Client: The target is histidinol-phosphate aminotransferase from Enterobacterales, possibly a single domain of it: MDAALASLHDDAFVTYSKKSNDTSRQILLQALDALNLDYLPSEANFVFFKLNTPLAAFQQQMKQAGILVGRAFPPADDWCRISLGTPQEMTFVAHTLKQFRSQKQL

The starting binder is a nanobody, numbered sequentially along its chain: QVQLQESGGGLVQAGGSLRLSCAASGTIDNFNRFGWYRQAPGKEREFVATIGLLGATNYADSVKGRFTISRDNAKNTVYLQMNSLKPEDTAVYYCAVRVFGPSPETYWGQGTQVTVSS

Computed backbone of the complex, before any changes:
């Protein structure tokens, strides 16, 4: 796992282009759409989406896949924050989420 | 709140087609995910199809290849094109919309009858 993917949680990687950020957002949102998961529409450099399981369990699964995700706002213990990385990094995130669904872990 | 108005139901012979429509309106305009569900007499309401804001679709196995869900965001309207209808598709079809948010809400239409004769 490259260092940029490992630091997605820290927002270290708003590299820049509004166009690249928009592309990364769309990659993640398309995956969430396909998985029938709720998300908050925004123009921010992160996405909040709703989980069907507690965040702590999901965070552990994602960490084992090399992806750091953030906690959402209280009292919603079933909301996750993912900072937007590069389009390539978001493609990996999207793939991981779909894999979790196929394994009934999401 | 949100109001859902279904239309397009009716009686059709097996092998025929129908197109259902459902228009959403109300004091909010973020209609994030539309769905169609159906309930046959004596059975539980079952999932038929969903379509997300970005166009991703999901279908029940029993309708894949025969039914197509679509949406028109300018009209806040979802459609269900039903082809190759079978008697087992007979049911009341319900439109639903999910509005995303920290406390998400799902709104339901009153339903429209679809009857497929053999």
């Amino acid at each position: 796992m490259d260092a940029a993917l490992a630091s997605l949680h820290d927002d270290a990687f708003v590299t820049y282009s509004k166009k690249s950020n928009d592309t990364s957002r769309q990659i993640l949102l398309q995956a969430l759409d396909a998985l029938n998961l709720d998300y908050l529409p925004s123009e921010a450099n992160f996405v909040f989406f709703k989980l069907n399981t507690p965040l702590a369990a999901f965070q552990q699964q994602m960490k084992q896949a090399g992806i750091l995700v953030g906690r959402a706002f209280p009292p919603a213990d079933d909301w996750c924050r993912i900072s937007l990385g590069t389009p390539q990094e978001m493609t990996f995130v999207a793939h991981t989420l779909k894999q979790f669904r196929s394994q009934k872990q999401l | 709140q949100v109001q859902l108005q279904e239309s397009g139901g009716g009686l059709v012979q097996a092998g025929g087609s129908l197109r259902l429509s459902c228009a959403a309106s109300g004091t909010i305009d973020n209609f994030n995910r539309f769905g169609w569900y159906r309930q046959a007499p004596g059975k539980e309401r079952e999932f038929v199809a969903t379509i997300g804001l970005l166009g991703a679709t999901n279908y029940a196995d029993s309708v894949k290849g025969r039914f197509t869900i679509s949406r028109d965001n300018a009209k806040n309207t979802v459609y269900l094109q039903m082809n190759s209808l079978k008697p087992e598709d007979t049911a009341v079809y319900y439109c639903a919309v999910r509005v995303f948010g920290p406390s998400p809400e799902t709104y339901w239409g009153q339903g429209t009858q679809v009857t497929v004769s053999s």

Where do they meet?

Consultant: The site includes a target helix bearing Leu29, Gln30, Asp33 and Ala34, the following loop from Asn36 to Pro41, and nearby Lys50, Phe73 and Trp79. The binder's CDR2 lies against the helix, while CDR1 and CDR3 meet the loop. All structures and binding changes here are computed by a model, with none measured.

Client: Taking the starting design as the baseline, how does R33Y/N58L/G101L fare?

Consultant: It scores below the baseline. Originally, binder Arg33 in CDR1 forms a salt bridge with target Asp38, and both it and binder Asn58 hydrogen-bond to target Asn36. The mutant has no reliable pose. Losing those polar groups could explain that, but the substitutions cannot be judged separately.

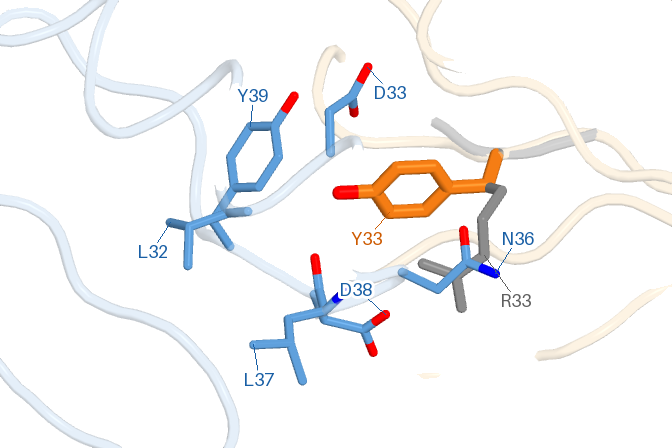
R33Y overlaid on the earlier pose near target Asn36 and Asp38, with the old side chain gray, the new one orange and target residues blue. The close-ups each come from a single predicted structure, whose polar contacts are dashed; only those that persist from model to model count as bonds in the text.

Client: What about R33T/L54H/A56Y?

Consultant: The predicted effect is negative. Besides removing Arg33, this changes CDR2, where Leu54 rests on target Leu29, Gln30 and Asp33, and Ala56 on target Asp33 and Ala34. Polar histidine or bulky tyrosine may fit that helix poorly, though the model cannot place the mutant well enough to tell.

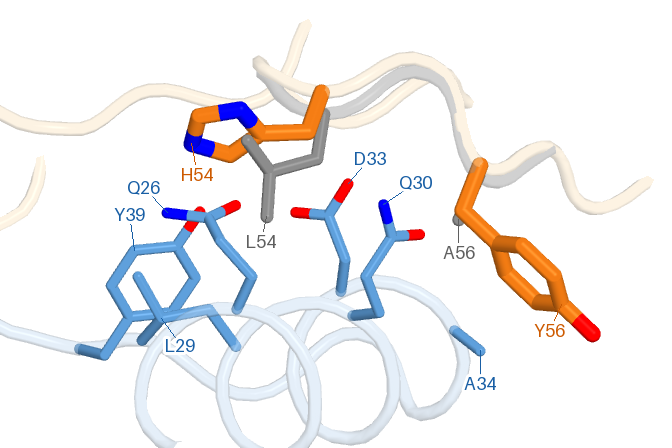
A56Y and L54H overlaid on the earlier pose beside target Leu29, Gln30, Asp33 and Ala34.

Client: And G101A alone?

Consultant: It is predicted to diminish binding. Gly101 in CDR3 only grazes target Leu40 and Trp79, yet adding a methyl group leaves the pose uncertain. The contacts don't explain this; the loop may need glycine's backbone freedom.

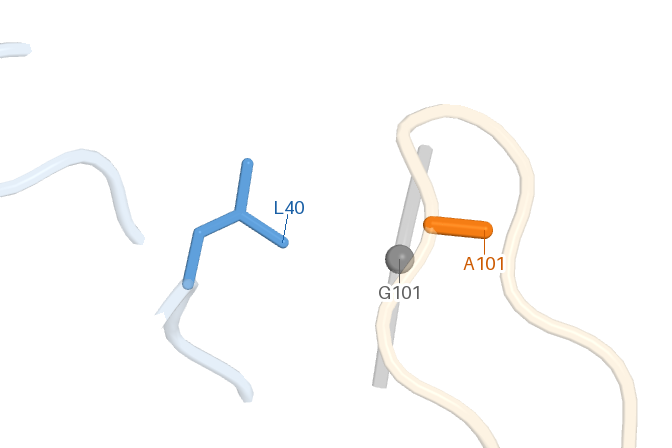
G101A beside target Leu40.

Client: Next door, F100I?

Consultant: That scores level with the baseline, so it is not kept. Binder Phe100 lies against target Asp38 and Tyr39, while isoleucine touches Asp38 and Leu40. Target Asn36 also gains a hydrogen bond from binder Arg33 and loses the one from Asn58. These exchanges seem to balance.

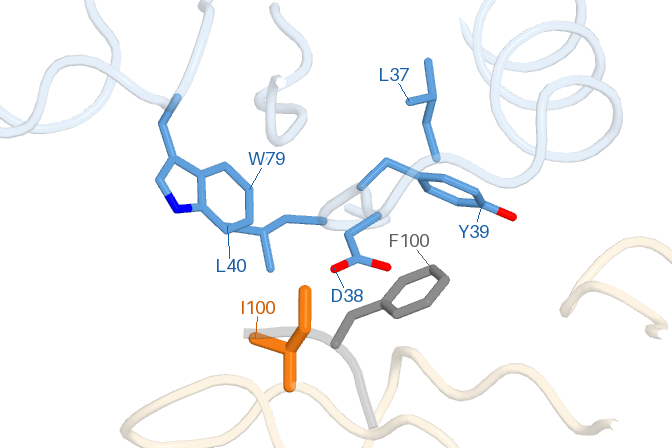
F100I near target Asp38, Tyr39 and Leu40.

Client: What does A56S do?

Consultant: It is predicted to boost binding and becomes the baseline. Serine keeps alanine's backbone hydrogen bond to target Asp33 and its packing on Asp33 and Ala34, and its hydroxyl adds a hydrogen bond to Asp33. A small donor beside a carboxylate plausibly accounts for the gain, even though binder Asn58 loses its bond to target Asn36.

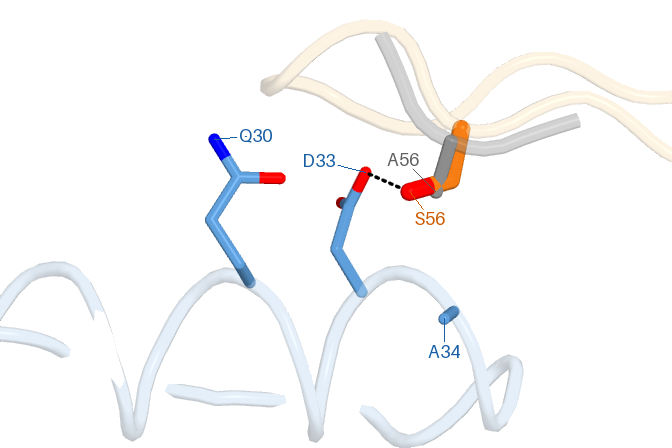
A56S beside target Asp33 and Ala34.

Client: How about R98A?

Consultant: The mutant scores far below the baseline. Arg98 in CDR3 packs against target Asp38 and forms a salt bridge with it. Alanine has neither the reach nor the charge, and no dependable pose emerges, which suggests this pairing anchors the binder.

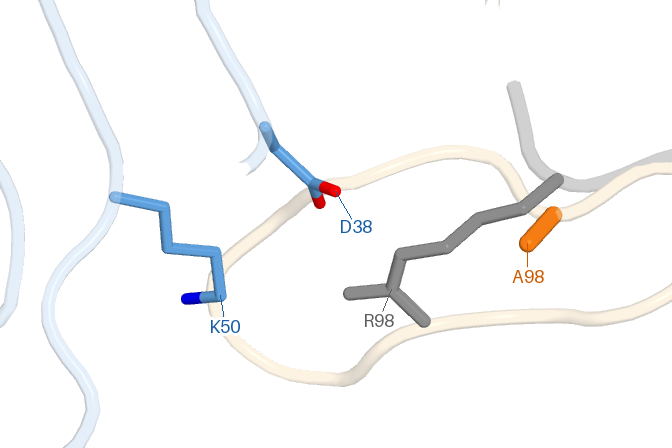
R98A overlaid on the earlier pose near target Asp38 and Lys50.

Client: And N32M/L53Y/P104I?

Consultant: The predicted effect is strongly negative. In the baseline, binder Asn32 has no stable target contact, Leu53 bonds to target Asp33 through its backbone, and Pro104 rests on target Lys50. The mutant's placement is uncertain. Replacing a rigid proline could reshape CDR3, but any of these substitutions might be responsible.

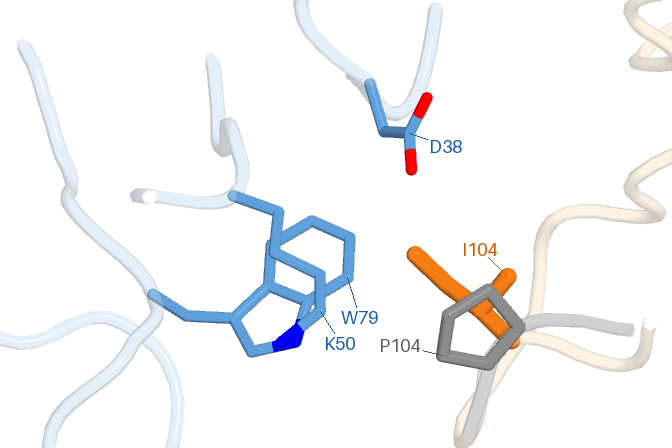
P104I near target Asp38, Lys50 and Trp79.

Client: What happens with L53Y by itself?

Consultant: It scores above the baseline and is carried forward. Tyrosine retains the backbone bond to target Asp33 without adding a contact of its own, while binder Phe31 now packs against target Tyr39. The benefit may be indirect, with the ring helping to position CDR1. The previous mutant's loss therefore probably involves N32M, P104I or the combination.

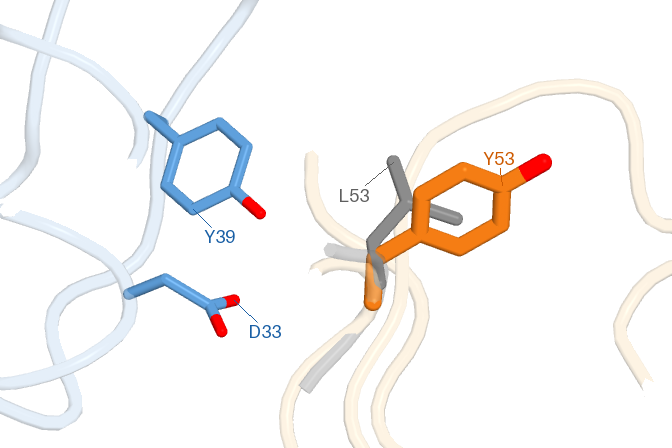
L53Y near target Asp33 and Tyr39.

Client: On that baseline, F100L?

Consultant: Binding is predicted to diminish. Leucine touches target Asp38 and Tyr39 just as phenylalanine does, but its neighbors shift. Binder Pro102 leaves target Phe73, Pro104 trades target Lys50 for Asp38, and binder Thr50 gains a hydrogen bond to target Asn36. Since isoleucine is tolerated on an earlier baseline, shape may matter more here than aromaticity.

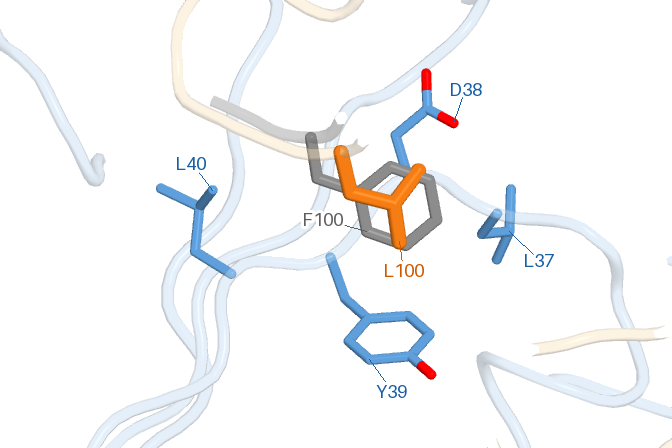
F100L near target Asp38, Tyr39 and Leu40.

Client: What about N30S, in CDR1?

Consultant: The predicted effect is neutral, and Asn30 stays. It only brushes target Leu40 and Pro41, and serine still brushes Leu40. Such a peripheral position seems to have little to lose from a shorter polar side chain.

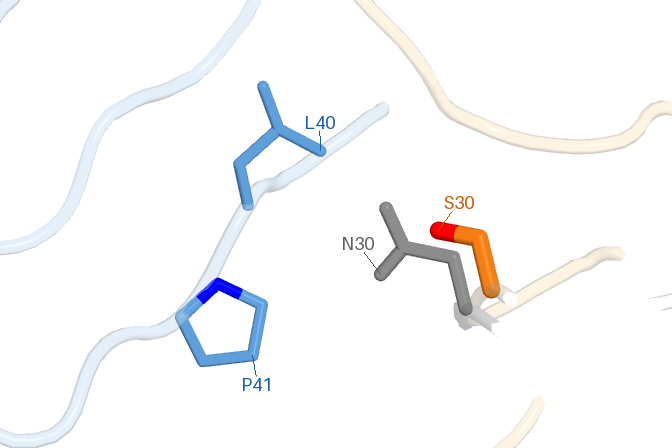
N30S near target Leu40 and Pro41.

Client: And G101W?

Consultant: It is predicted to diminish binding sharply. Tryptophan packs on target Leu40, which glycine hardly reaches, and binder Pro104 picks up target Asp38 and Trp79, but Pro102 loses target Phe73. More contact need not mean a better fit. With alanine also unfavorable, I infer that a side chain here disturbs the shape of CDR3.

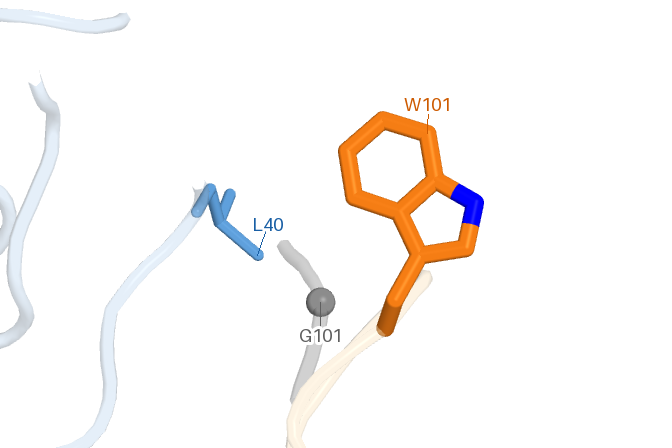
G101W beside target Leu40.

Client: How does F100Y compare?

Consultant: It scores far below the baseline. Tyrosine adds only a hydroxyl to the ring lying on target Asp38 and Tyr39, yet the model no longer settles on a pose. That hydroxyl may lack room or a hydrogen-bond partner.

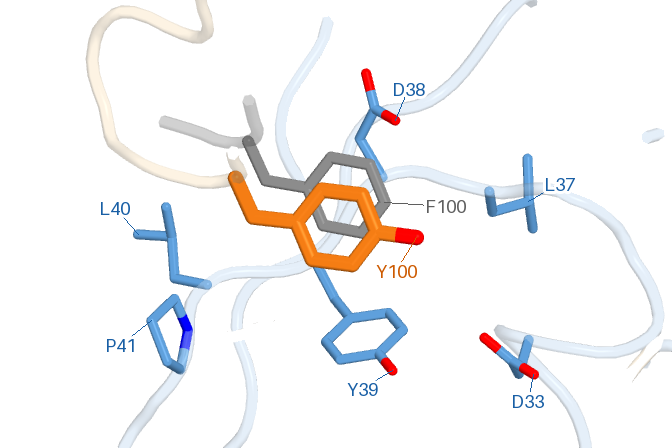
F100Y among target Asp33, Asp38, Tyr39 and Leu40.

Client: What about R33V?

Consultant: A large negative effect is predicted. Binder Arg33 packs against and hydrogen-bonds to target Asn36 while pairing with Asp38. Short, nonpolar valine can supply neither polar interaction, which probably explains why no convincing pose remains.

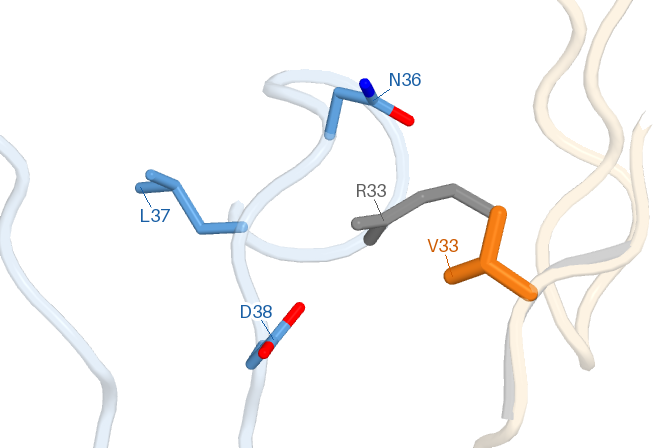
R33V overlaid on the earlier pose near target Asn36, Leu37 and Asp38.

Client: And G52D, in CDR2?

Consultant: That is predicted to diminish binding greatly, leaving the pose unresolved. Binder Gly52 makes only glancing contact with target Asp33. Aspartate would bring bulk and a like charge close to that carboxylate, so crowding and repulsion are both plausible.

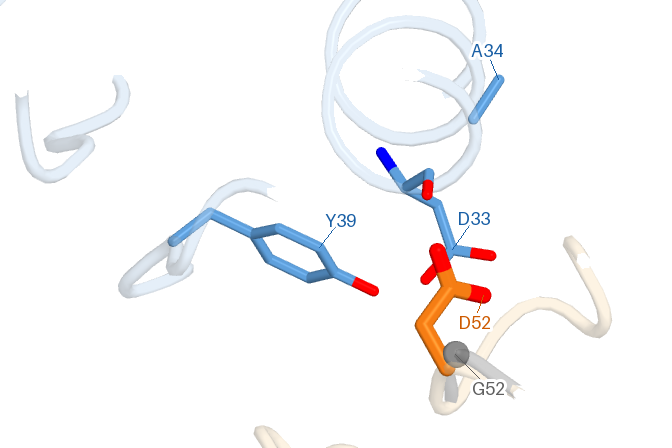
G52D overlaid on the earlier pose near target Asp33, Ala34 and Tyr39.

Client: What does R33T do on its own?

Consultant: It scores far below the baseline, with no trustworthy pose. Threonine can hydrogen-bond, but it lacks the length and charge with which arginine spans target Asn36 and Asp38, so polarity alone seems insufficient. This substitution may also contribute to the loss with R33T/L54H/A56Y.

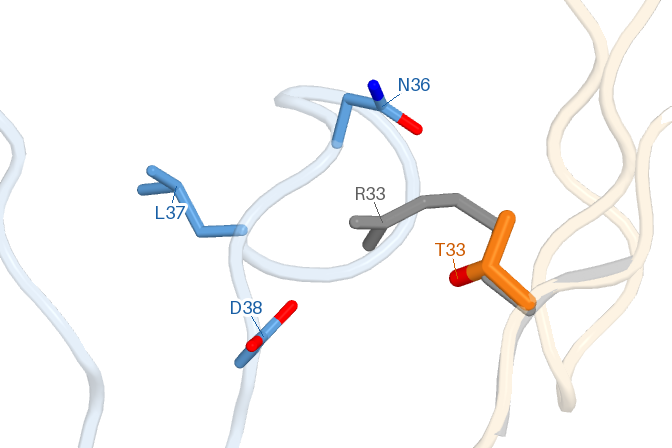
R33T overlaid on the earlier pose near target Asn36, Leu37 and Asp38.

Client: How about S56G?

Consultant: The predicted effect is negative. In this baseline, binder Ser56 packs on target Asp33 and Ala34 and hydrogen-bonds to Asp33 and the Ala34 backbone. Glycine keeps only its own backbone bond to Asp33, and the binder's Pro102 and Pro104 lose target Phe73 and Lys50. That supports a real role for the serine side chain.

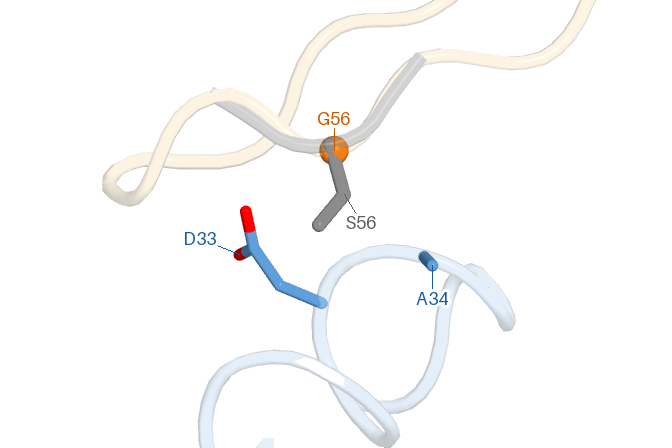
S56G beside target Asp33 and Ala34, with the old binder overlaid on the new pose.

Client: And F100G?

Consultant: The mutant scores far below the baseline and cannot be placed with confidence. Glycine removes the whole side chain covering target Asp38 and Tyr39, likely leaving a gap and loosening CDR3.

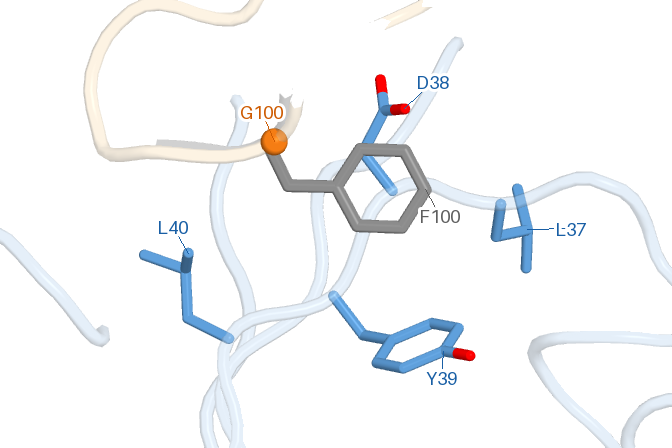
F100G near target Asp38, Tyr39 and Leu40.

Client: What about F31L/R33M/Y53K?

Consultant: Binding is predicted to diminish steeply, and the pose is unreliable. The mutant loses the Phe31 ring that rests on target Tyr39 and Pro41, the charge that pairs with target Asp38, and the ring of Tyr53, whose backbone bonds to target Asp33. The other Arg33 mutants make R33M a suspect, but its share is not isolated.

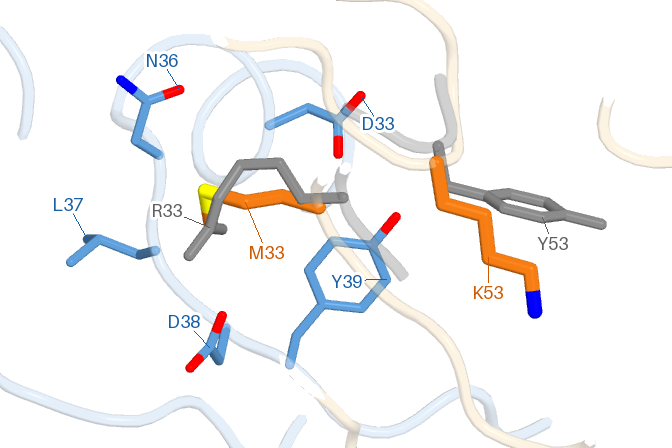
R33M and Y53K near target Asp33, Asn36, Asp38 and Tyr39.

Client: And T50V/P102R/E105R?

Consultant: It scores above the baseline and replaces it. Binder Val50, like threonine, just grazes target Asn36. Arg102 packs on target Phe73 as proline does, and position 105 has no lasting contact either way. Binder Phe31 gains target Leu40, while Pro104 loses target Lys50. Arginine can lie favorably against an aromatic ring, and added positive charge may suit the site's aspartates, but no single substitution can take the credit.

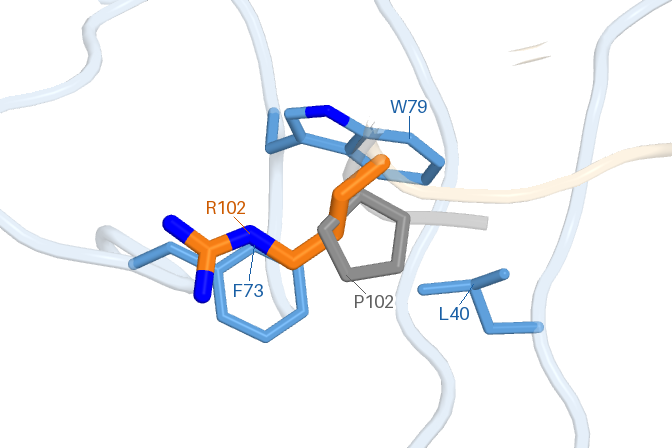
P102R near target Leu40, Phe73 and Trp79.

Client: Which design comes out best overall?

Consultant: That one, combining A56S, L53Y and T50V/P102R/E105R. It scores far above the start, with a confidently predicted interface. Its sequence is: QVQLQESGGGLVQAGGSLRLSCAASGTIDNFNRFGWYRQAPGKEREFVAVIGYLGSTNYADSVKGRFTISRDNAKNTVYLQMNSLKPEDTAVYYCAVRVFGRSPRTYWGQGTQVTVSS

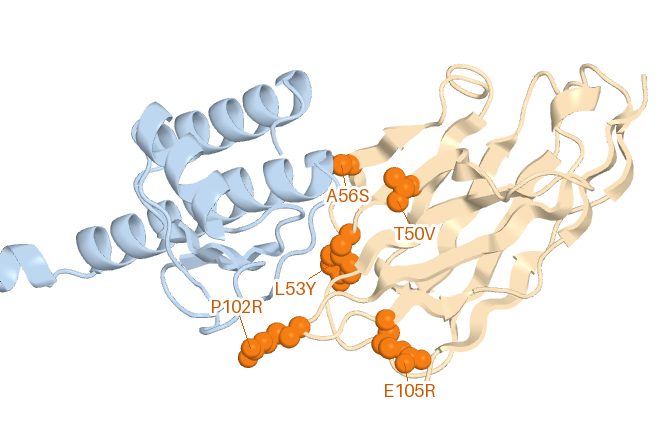
The whole final complex, with the target pale blue, the binder pale orange and side chains that differ from the start as orange spheres.

Client: So what does this target want from a binder?

Consultant: The predictions favor a binder built around the target's Asp33 and Asp38. Asp38 wants long, positive side chains, supplied by binder Arg33 and Arg98, with Arg33 and Asn58 also bonding to target Asn36. Asp33 takes backbone hydrogen bonds from binder residues 53 to 56 and suits a small hydroxyl donor at 56. Tyrosine is favored at 53, while Leu54 covers the neighboring helix surface.

Along the target loop, the favored design lays Phe31 across Tyr39, Leu40 and Pro41, and Phe100 on Asp38 and Tyr39, where isoleucine also appears workable. Binder Arg102 meets target Phe73, though it is supported only together with Val50 and Arg105.

The predictions argue against replacing Arg33 or Arg98 with short, uncharged residues, putting an acid at binder position 52, stripping the side chain from 56, using leucine, tyrosine or glycine at 100, or adding a side chain at Gly101.